# Reshaping a nanobody interface, variant by variant

Our target is a zinc finger CGNR domain-containing protein.

Here is its sequence: MLDACYTESGVQVAVDLANTLKPVKGEDSLETVEQLRDFLDDHPPAWPARPAPRLTRTDLAEVRALRAAVRAVLERASTDAAGTAALINDGLRRARATPALRHDRERWWTEVTADTDRCAAHLAVTTLSALASVIATLGPARLGVCAGQNCRGTFVDLSRNGSKQFCTRACAHRASVAAYRSRRSPR

And here is our starting nanobody, numbered sequentially along the chain: QVQLVESGGGLVQPGGSLRLSCAASGFPFNYYAMNWVRQPPGKGLEWVSAISVSGRRTYYADSVEGRFTIIRDNDKKMVYLQMTSLKTEDTAVYYCARVLGGNDMDDPPEIPPEGQGTQVTVSS

Predicted starting complex, target first:
């Protein structure tokens, strides 16, 4: 069984990676190697314990490609089961994903690691294995895109009820205000 | 199991300084962005400051920018808030709070406090 903290962390990396692209606003916060470094610095589980290499534009291009795959999984998991499985399985295969048994003084756990040095491979393993675990244990409906009209942010709902429709409470509030104004506007 | 223990509050005169501390345990500290939030008397929670997982990026509410400094020490699992030029409106209970991964500063989530907080009172 994958560690719950490992899975939750991997889900957050996946959602944060996908949301570096904000298509409604036309913003992309993953356009430079420096931005990739900032992303990795904020998500250390995506870069396991080893010396941080000098990142290259090839690393950036590969991570941007992974972002597209991760975003497609988040967008389509509940409506395209075969396509979602293919994206995850192909990504894990290209990363040479390897099951790993870990331990410390208190416990044992399982996680997935990459059998290469590539930055994108480690991110692929972290993100795609976590999303696969969520789909298998909680179902694909837990993955989604914000229902807000001016937001296409992705999310994963790990809550007990599984009823999340918006990426944040702020987006839910804006949608509620917009729906109220729409009902009051004459045509 | 998750514990965030705030300390370092007290009574101080306007223009004074305090340094708040937050000791973290029971979770993988280096996975979380850390925040300070405060609750002024009779008011709701108010976001104060955030520091990224790596510590490389810091963020401040307009009301405290230039006066407060957030710092983290991942080895000691500590977060600090260095407060200077304190004003009476800074009077509040201060809490540290965690957010998994990065903070979205454009759209910050509600960050419920998990500790008891530490009282800061700025009064002449």
């Amino acid at each position: 069984m994958l560690d719950a903290c490992y899975t939750e962390s991997g889900v957050q990396v996946a959602v944060d990676l996908a949301n570096t692209l904000k298509p409604v606003k036309g913003e992309d916060s993953l356009e430079t190697v420096e931005q990739l470094r900032d992303f990795l610095d904020d998500h250390p589980p995506a870069w396991p314990a080893r010396p941080a290499p000098r990142l290259t534009r090839t690393d950036l291009a590969e991570v941007r490609a992974l972002r597209a795959a991760v975003r497609a999984v988040l967008e389509r998991a509940s409506t395209d089961a075969a396509g979602t499985a293919a994206l995850i399985n192909d990504g894990l295969r290209r990363a040479r994903a390897t099951p790993a048994l870990r331990h410390d003084r208190e416990r044992w756990w399982t996680e997935v690691t990459a059998d290469t040095d590539r930055c994108a491979a480690h991110l692929a393993v972290t993100t795609l294995s976590a999303l696969a675990s969520v789909i298998a244990t909680l179902g694909p409906a837990r993955l989604g895109v914000c229902a807000g009209q001016n937001c296409r942010g992705t999310f994963v709902d790990l809550s007990r009820n599984g009823s999340k429709q918006f990426c944040t409470r702020a987006c839910a509030h804006r949608a509620s205000v917009a729906a109220y104004r729409s009902r009051r506007s004459p045509r | 199991q998750v514990q965030l223990v705030e300390s370092g509050g007290g009574l101080v005169q306007p223009g004074g300084s305090l340094r708040l501390s937050c000791a973290a345990s029971g979770f993988p500290f280096n996975y979380y962005a850390m925040n300070w939030v405060r609750q002024p008397p009779g008011k709701g929670l108010e976001w104060v400051s955030a520091i990224s997982v790596s510590g490389r990026r810091t963020y401040y509410a307009d009301s405290v920018e230039g006066r407060f400094t957030i710092i983290r020490d991942n080895d000691k699992k500590m977060v600090y808030l260095q407060m200077t030029s304190l004003k009476t409106e800074d009077t509040a209970v201060y809490y540290c709070a965690r957010v998994l991964g990065g903070n979205d500063m454009d759209d910050p989530p509600e960050i419920p406090p998990e500790g008891q907080g530490t009282q800061v009172t700025v009064s002449s």

Every structure and binding effect we discuss is computed, and none is measured.

## 1. L100I

We begin with L100I, and predicted affinity is higher. The binder's leucine lies against target E8 and Q12, while isoleucine only grazes E8. But the whole nanobody shifts: its P28 and Y32 meet target C5, and its Y31 reaches Y6, although V53 leaves target D42. The benefit may come from that reseating. This variant becomes the template, the best design so far, on which we build.

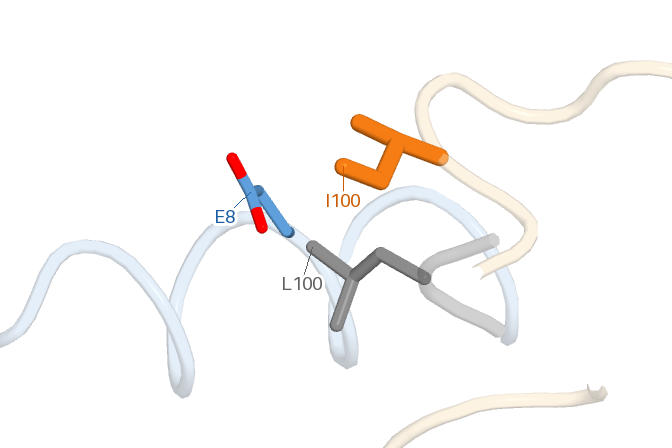
L100I near target E8, with the old binder laid onto the new pose; the old side chain is gray, the new one orange and the target residue blue. Here and below, any dashes link polar atoms that lie close in one sampled model; the discussion ignores those that don't recur across predictions.

## 2. P28H/Y32R

With P28H/Y32R, predicted affinity is much lower. In the template, both binder residues rest on target C5, and Y32 hydrogen-bonds to E8. You might expect arginine to suit that glutamate, yet the variant has no reliable placement. Perhaps C5 needs less polar neighbors, though we cannot separate the replacements.

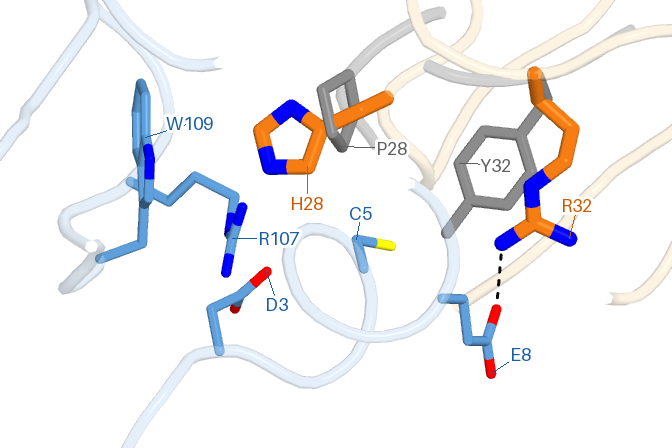
P28H/Y32R among target D3, C5, E8, R107 and W109.

## 3. R56Y/G101L

R56Y/G101L is far inferior by the score. Binder R56 forms salt bridges with target D38 and D41, and G101 just brushes target Q12, V156 and L158. Tyrosine gives up the charge, and leucine adds bulk where there may be little room. Either could matter, but the new pose is too uncertain to tell us.

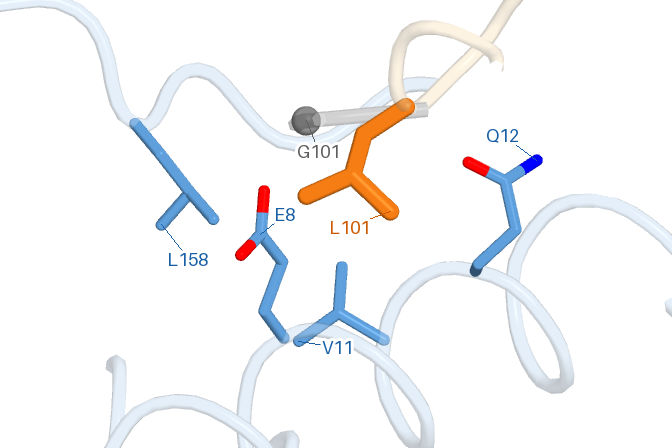
G101L beside target E8, V11, Q12 and L158.

## 4. R56S/N103Q

Now take R56S/N103Q, for which predicted affinity is far lower. Serine cannot reproduce the arginine's pairing with target D38 and D41. Glutamine keeps the amide of binder N103 but holds it farther out, which might disturb the hydrogen bond to target K164. We have no dependable complex in which to check this.

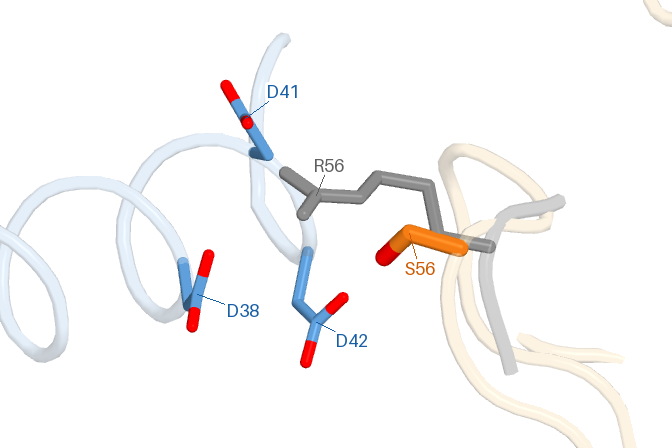
R56S with the target's D38, D41 and D42.

## 5. Y31N/P108L

By the score, Y31N/P108L is greatly inferior to the template. Binder Y31 sits against C5, Y6 and S9 on a target helix, while P108 leans on target R169. Asparagine offers much less surface than a ring, and leucine lifts proline's restraint on the backbone. Both are plausible costs, and no convincing binding mode emerges.

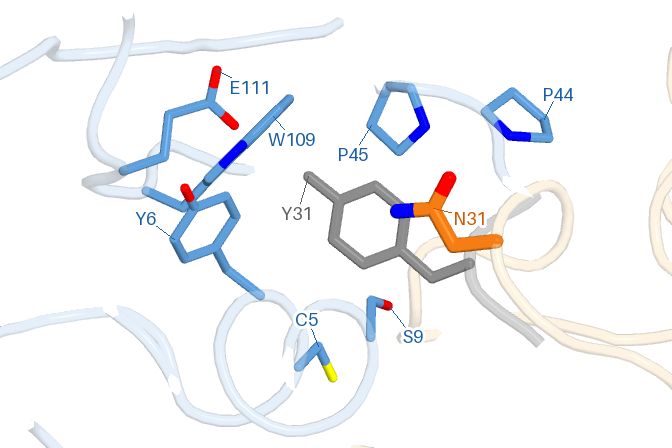
Y31N amid target C5, Y6, S9, P44, P45, W109 and E111.

## 6. Y32N/R56I

What about Y32N/R56I? Predicted affinity is much lower, and the nanobody's position is unresolved. We remove the ring that covers target C5 and the hydrogen bond it makes to E8, along with the positive charge facing D38 and D41. Separate patches are affected at once, so we cannot apportion the loss.

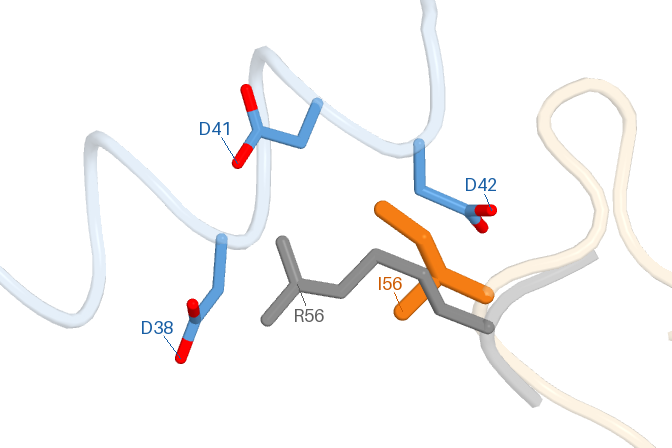
R56I opposite target D38, D41 and D42.

## 7. P109D/E110N

The pair P109D/E110N is far inferior by the score. Both original binder residues make only glancing contact with target R169, and the variant cannot be placed with confidence, so the contacts do not explain the result. One possibility is that the proline helps shape this long loop. Our template still carries L100I alone.

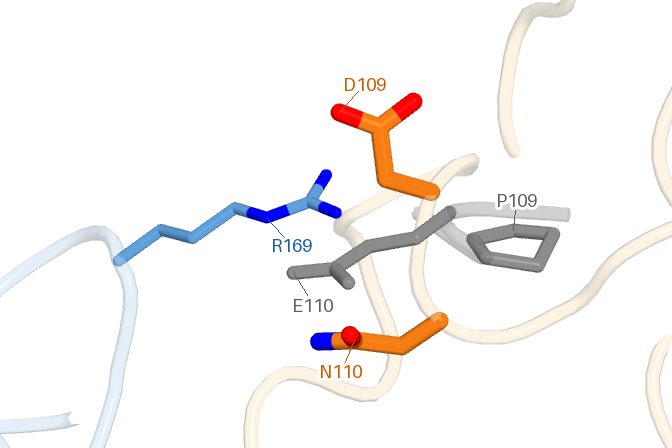
P109D/E110N near target R169, with the variant laid onto the template's pose.

## 8. Y32F/R57K

For Y32F/R57K, predicted affinity is higher. Phenylalanine loses the hydrogen bond to target E8, but its ring now lies along C5, E8 and S9. Lysine keeps the salt bridge to target D42, without the arginine's packing there.

Nearby, binder S52 and the backbone of V53 gain hydrogen bonds to D42. Binder Y31 trades its packing against target C5 and Y6 for a backbone hydrogen bond to S9. Keeping ring and charge while adjusting their shapes seems to improve the fit, although neither replacement can claim the credit alone. Both enter the template.

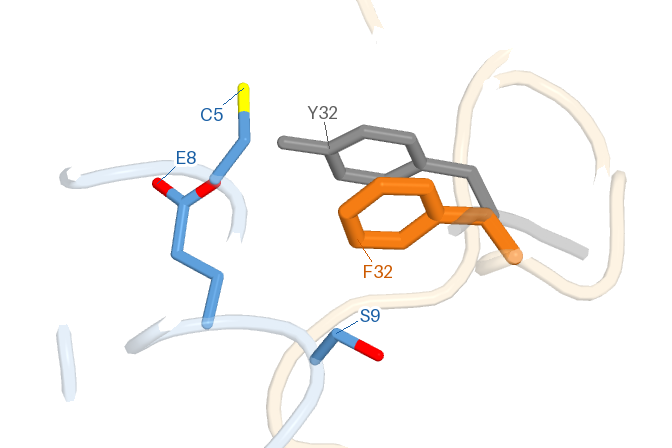
Y32F alongside target C5, E8 and S9.

## 9. I100V/P108V

Next, I100V/P108V is superior by the score. Binder V100 rests on target E8, as isoleucine does in the template. V108 has no lasting contact, where proline skims target R169. Elsewhere, binder K77 picks up a salt bridge with target E106. With so little changing locally, the benefit may be indirect, perhaps through the way the loop sits. We carry both valines forward.

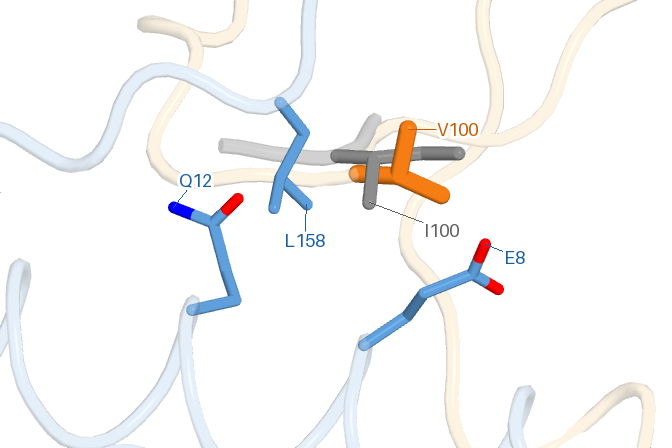
I100V with target E8, Q12 and L158.

## 10. F32Q

With the single replacement F32Q, predicted affinity is far lower. The template's phenylalanine spreads over target C5, E8 and S9, whereas the glutamine variant has no trustworthy pose. Here we can assign the effect to one position. A flexible polar chain is apparently a poor substitute for a flat ring, which also fits the earlier variants containing Y32R and Y32N.

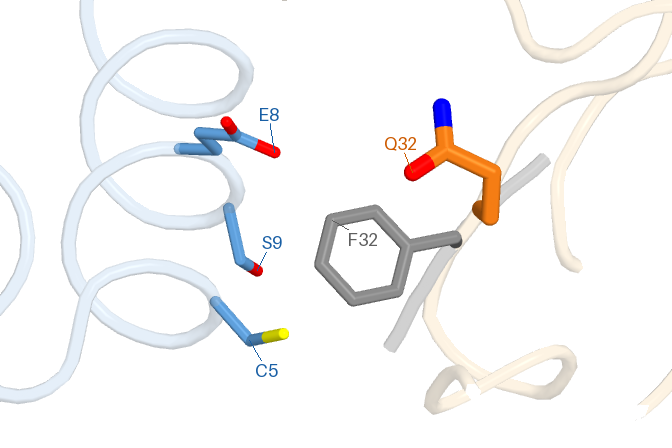
F32Q beside C5, E8 and S9 of the target.

## 11. Y31T/D107Q

Y31T/D107Q comes out much inferior by the score. Binder Y31 lies against target S9 and P45 and hydrogen-bonds to E111; the shorter threonine touches target A46 instead. Binder Q107 still rests on target R169 but, being neutral, loses the aspartate's salt bridge. Lost reach and lost charge could each contribute.

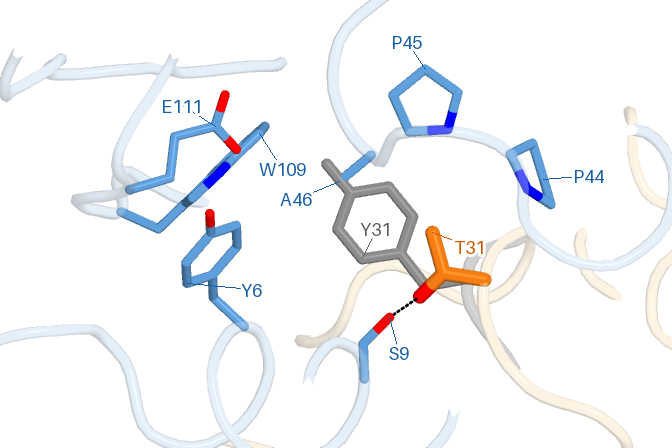
Y31T surrounded by target Y6, S9, P44, P45, A46, W109 and E111.

## 12. F27Q/V100Y

When we turn to F27Q/V100Y, predicted affinity is much lower. Binder F27 only skirts target C5, E106 and R107, while V100 sits on E8. No credible arrangement emerges for the variant. Tyrosine may be too large at position 100, and the ring at position 27 may support its own loop, but both ideas are inferences.

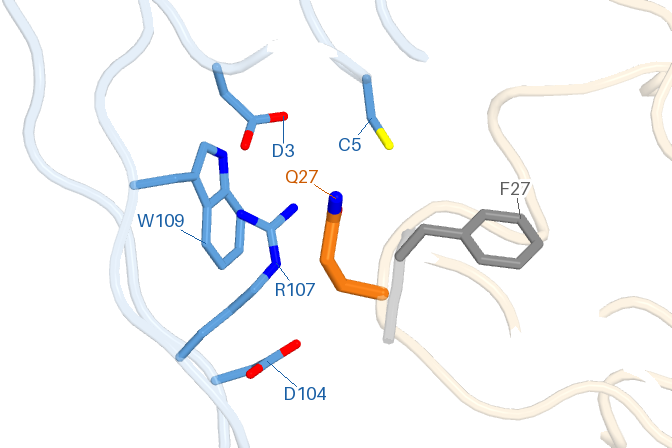
F27Q near the target's D3, C5, D104, R107 and W109.

## 13. R98L/N103G

By the score, R98L/N103G is far inferior. Binder R98 forms a salt bridge with target E8, and leucine finds no steady partner in its place. At position 103, a backbone hydrogen bond to target Q12 fades to a light touch, possibly because glycine loosens the loop. The links from binder Y31 to target E111 and from binder E110 to target K164 also disappear, suggesting a wider disturbance.

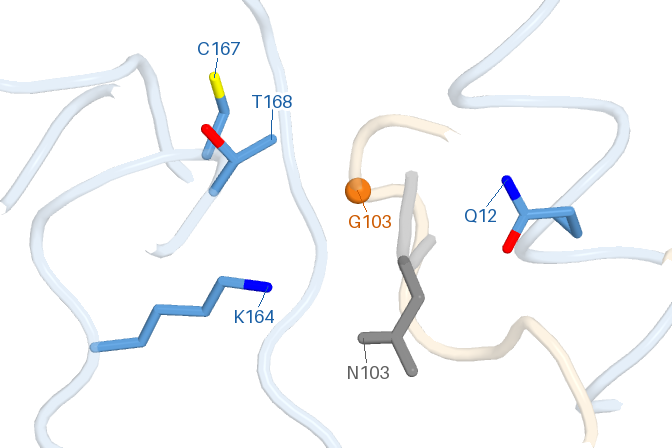
N103G with target Q12, K164, C167 and T168.

## 14. P28Y/S54R

Consider P28Y/S54R, whose predicted affinity is far lower. Binder residue 28 switches from target C5 to W109. S54 hydrogen-bonds to target D42 through backbone and side chain, whereas arginine bonds to the backbone of D41, and binder S52 loses D42 too. Notice that adding a positive charge near acids yields no salt bridge here. The small hydroxyl may simply fit better.

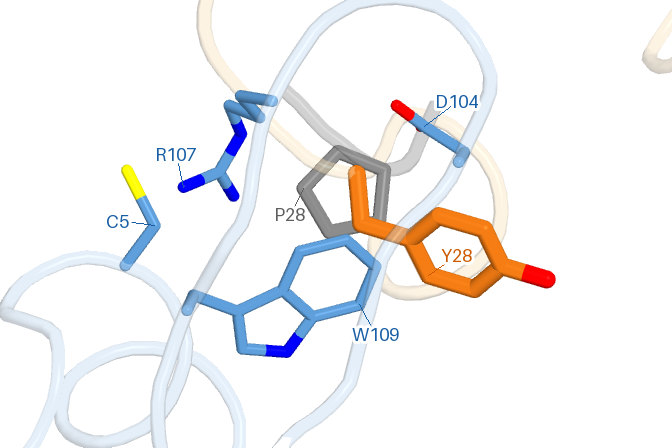
P28Y among the target's C5, D104, R107 and W109.

## 15. Y31V/S54N

Y31V/S54N is greatly inferior by the score. Valine touches target S9 and A46 but lacks the tyrosine's contacts with P45 and E111. Asparagine, like arginine before it, exchanges target D42 for the backbone of D41, and binder S52 again lets go of D42. A new backbone hydrogen bond from binder V108 to target R169 apparently cannot compensate.

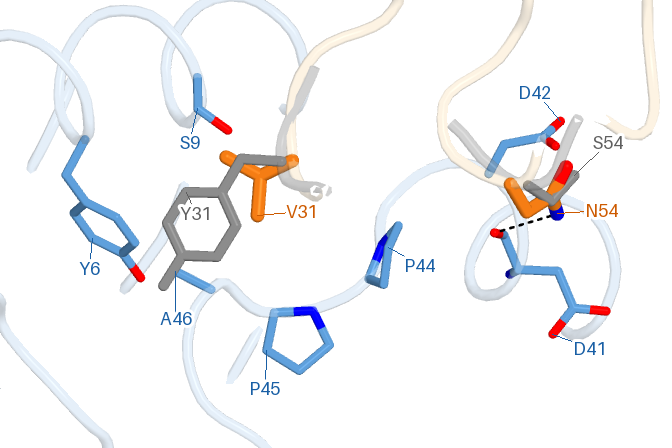
Y31V/S54N with target Y6, S9, D41, D42, P44, P45 and A46.

## 16. I111V

With I111V, predicted affinity is lower. Neither side chain keeps a steady hold on the target, and binder D107 even gains packing against target T168, so the contacts leave this loss unexplained. The missing methyl group might matter within the nanobody itself. We keep isoleucine.

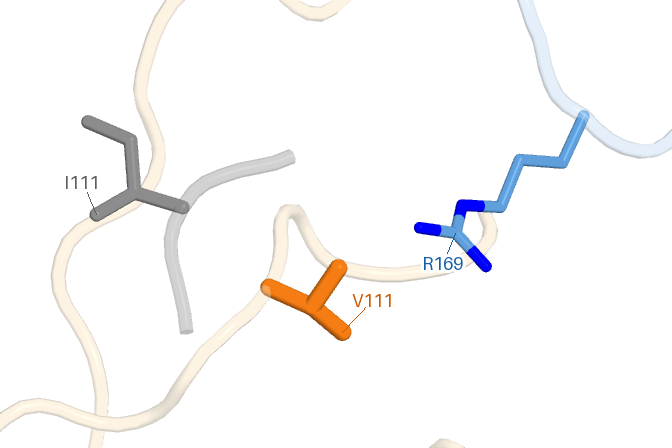
I111V and target R169, with the old binder laid onto the new pose.

## 17. P28F

On its own, P28F is inferior by the score. Proline sits against target C5, while phenylalanine lies on R107. Binder G26 and K77 lose their links to target E106, and binder Y31 loses its hydrogen bond to target E111. As with tyrosine here, the large ring finds another partner, seemingly at the expense of the surrounding fit. The template stays as it is.

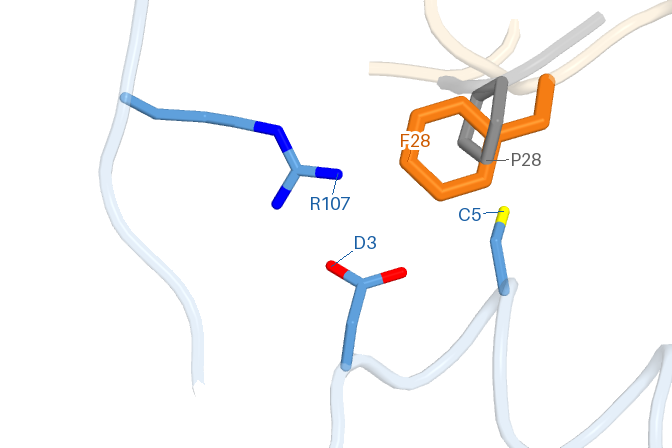
P28F beside target D3, C5 and R107.

## What this target wants from a binder

Our best design is variant 9, carrying Y32F/R57K/L100V/P108V relative to the start. Its predicted affinity is much higher than the starting nanobody's, and its interface is modelled with moderate confidence.

Here is its sequence: QVQLVESGGGLVQPGGSLRLSCAASGFPFNYFAMNWVRQPPGKGLEWVSAISVSGRKTYYADSVEGRFTIIRDNDKKMVYLQMTSLKTEDTAVYYCARVVGGNDMDDVPEIPPEGQGTQVTVSS

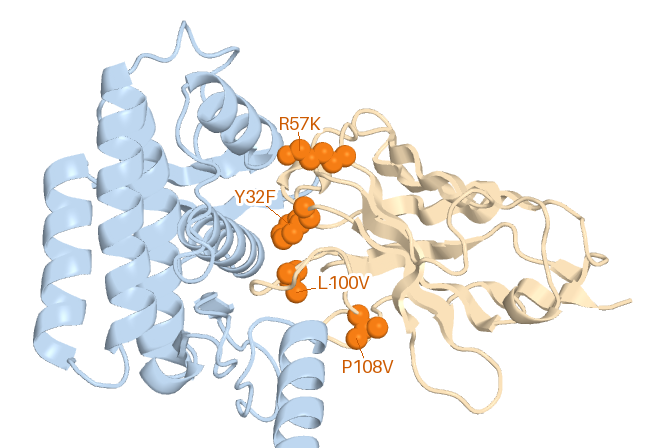
The whole final complex, with the target pale blue, the binder pale orange and side chains that differ from the start as orange spheres.

Along the target helix bearing C5, E8 and S9, the predictions favor aromatic rings flanked by compact residues. Binder position 32 is the clearest case, with phenylalanine in the best design and a large loss for glutamine alone. Y31 reaches across to target P45 and E111, and P28 rests on C5. Facing target E8, they favor a β-branched residue at binder position 100, with R98 supplying a positive charge.

At the acidic patch around target D41 and D42, the predictions favor positive residues at binder positions 56 and 57, together with small hydrogen-bonding serines at 52 and 54. Between the serines, V53 nestles against target D42 and P44. Elsewhere, binder G26 and K77 hold target E106. The binder's long loop makes backbone hydrogen bonds to target Q12, and its acidic D107 and E110 pair with target R169 and K164, respectively.

What should we avoid? The predictions disfavor losing the ring at binder position 32, placing a bulky ring at 28, and trimming I111, even though it has no steady target contact. They also disfavor variants that shorten Y31, enlarge S54, put tyrosine at 100, or remove the charge from R56, R98 or D107. Those replacements all come paired with others, so we hold their individual lessons more loosely.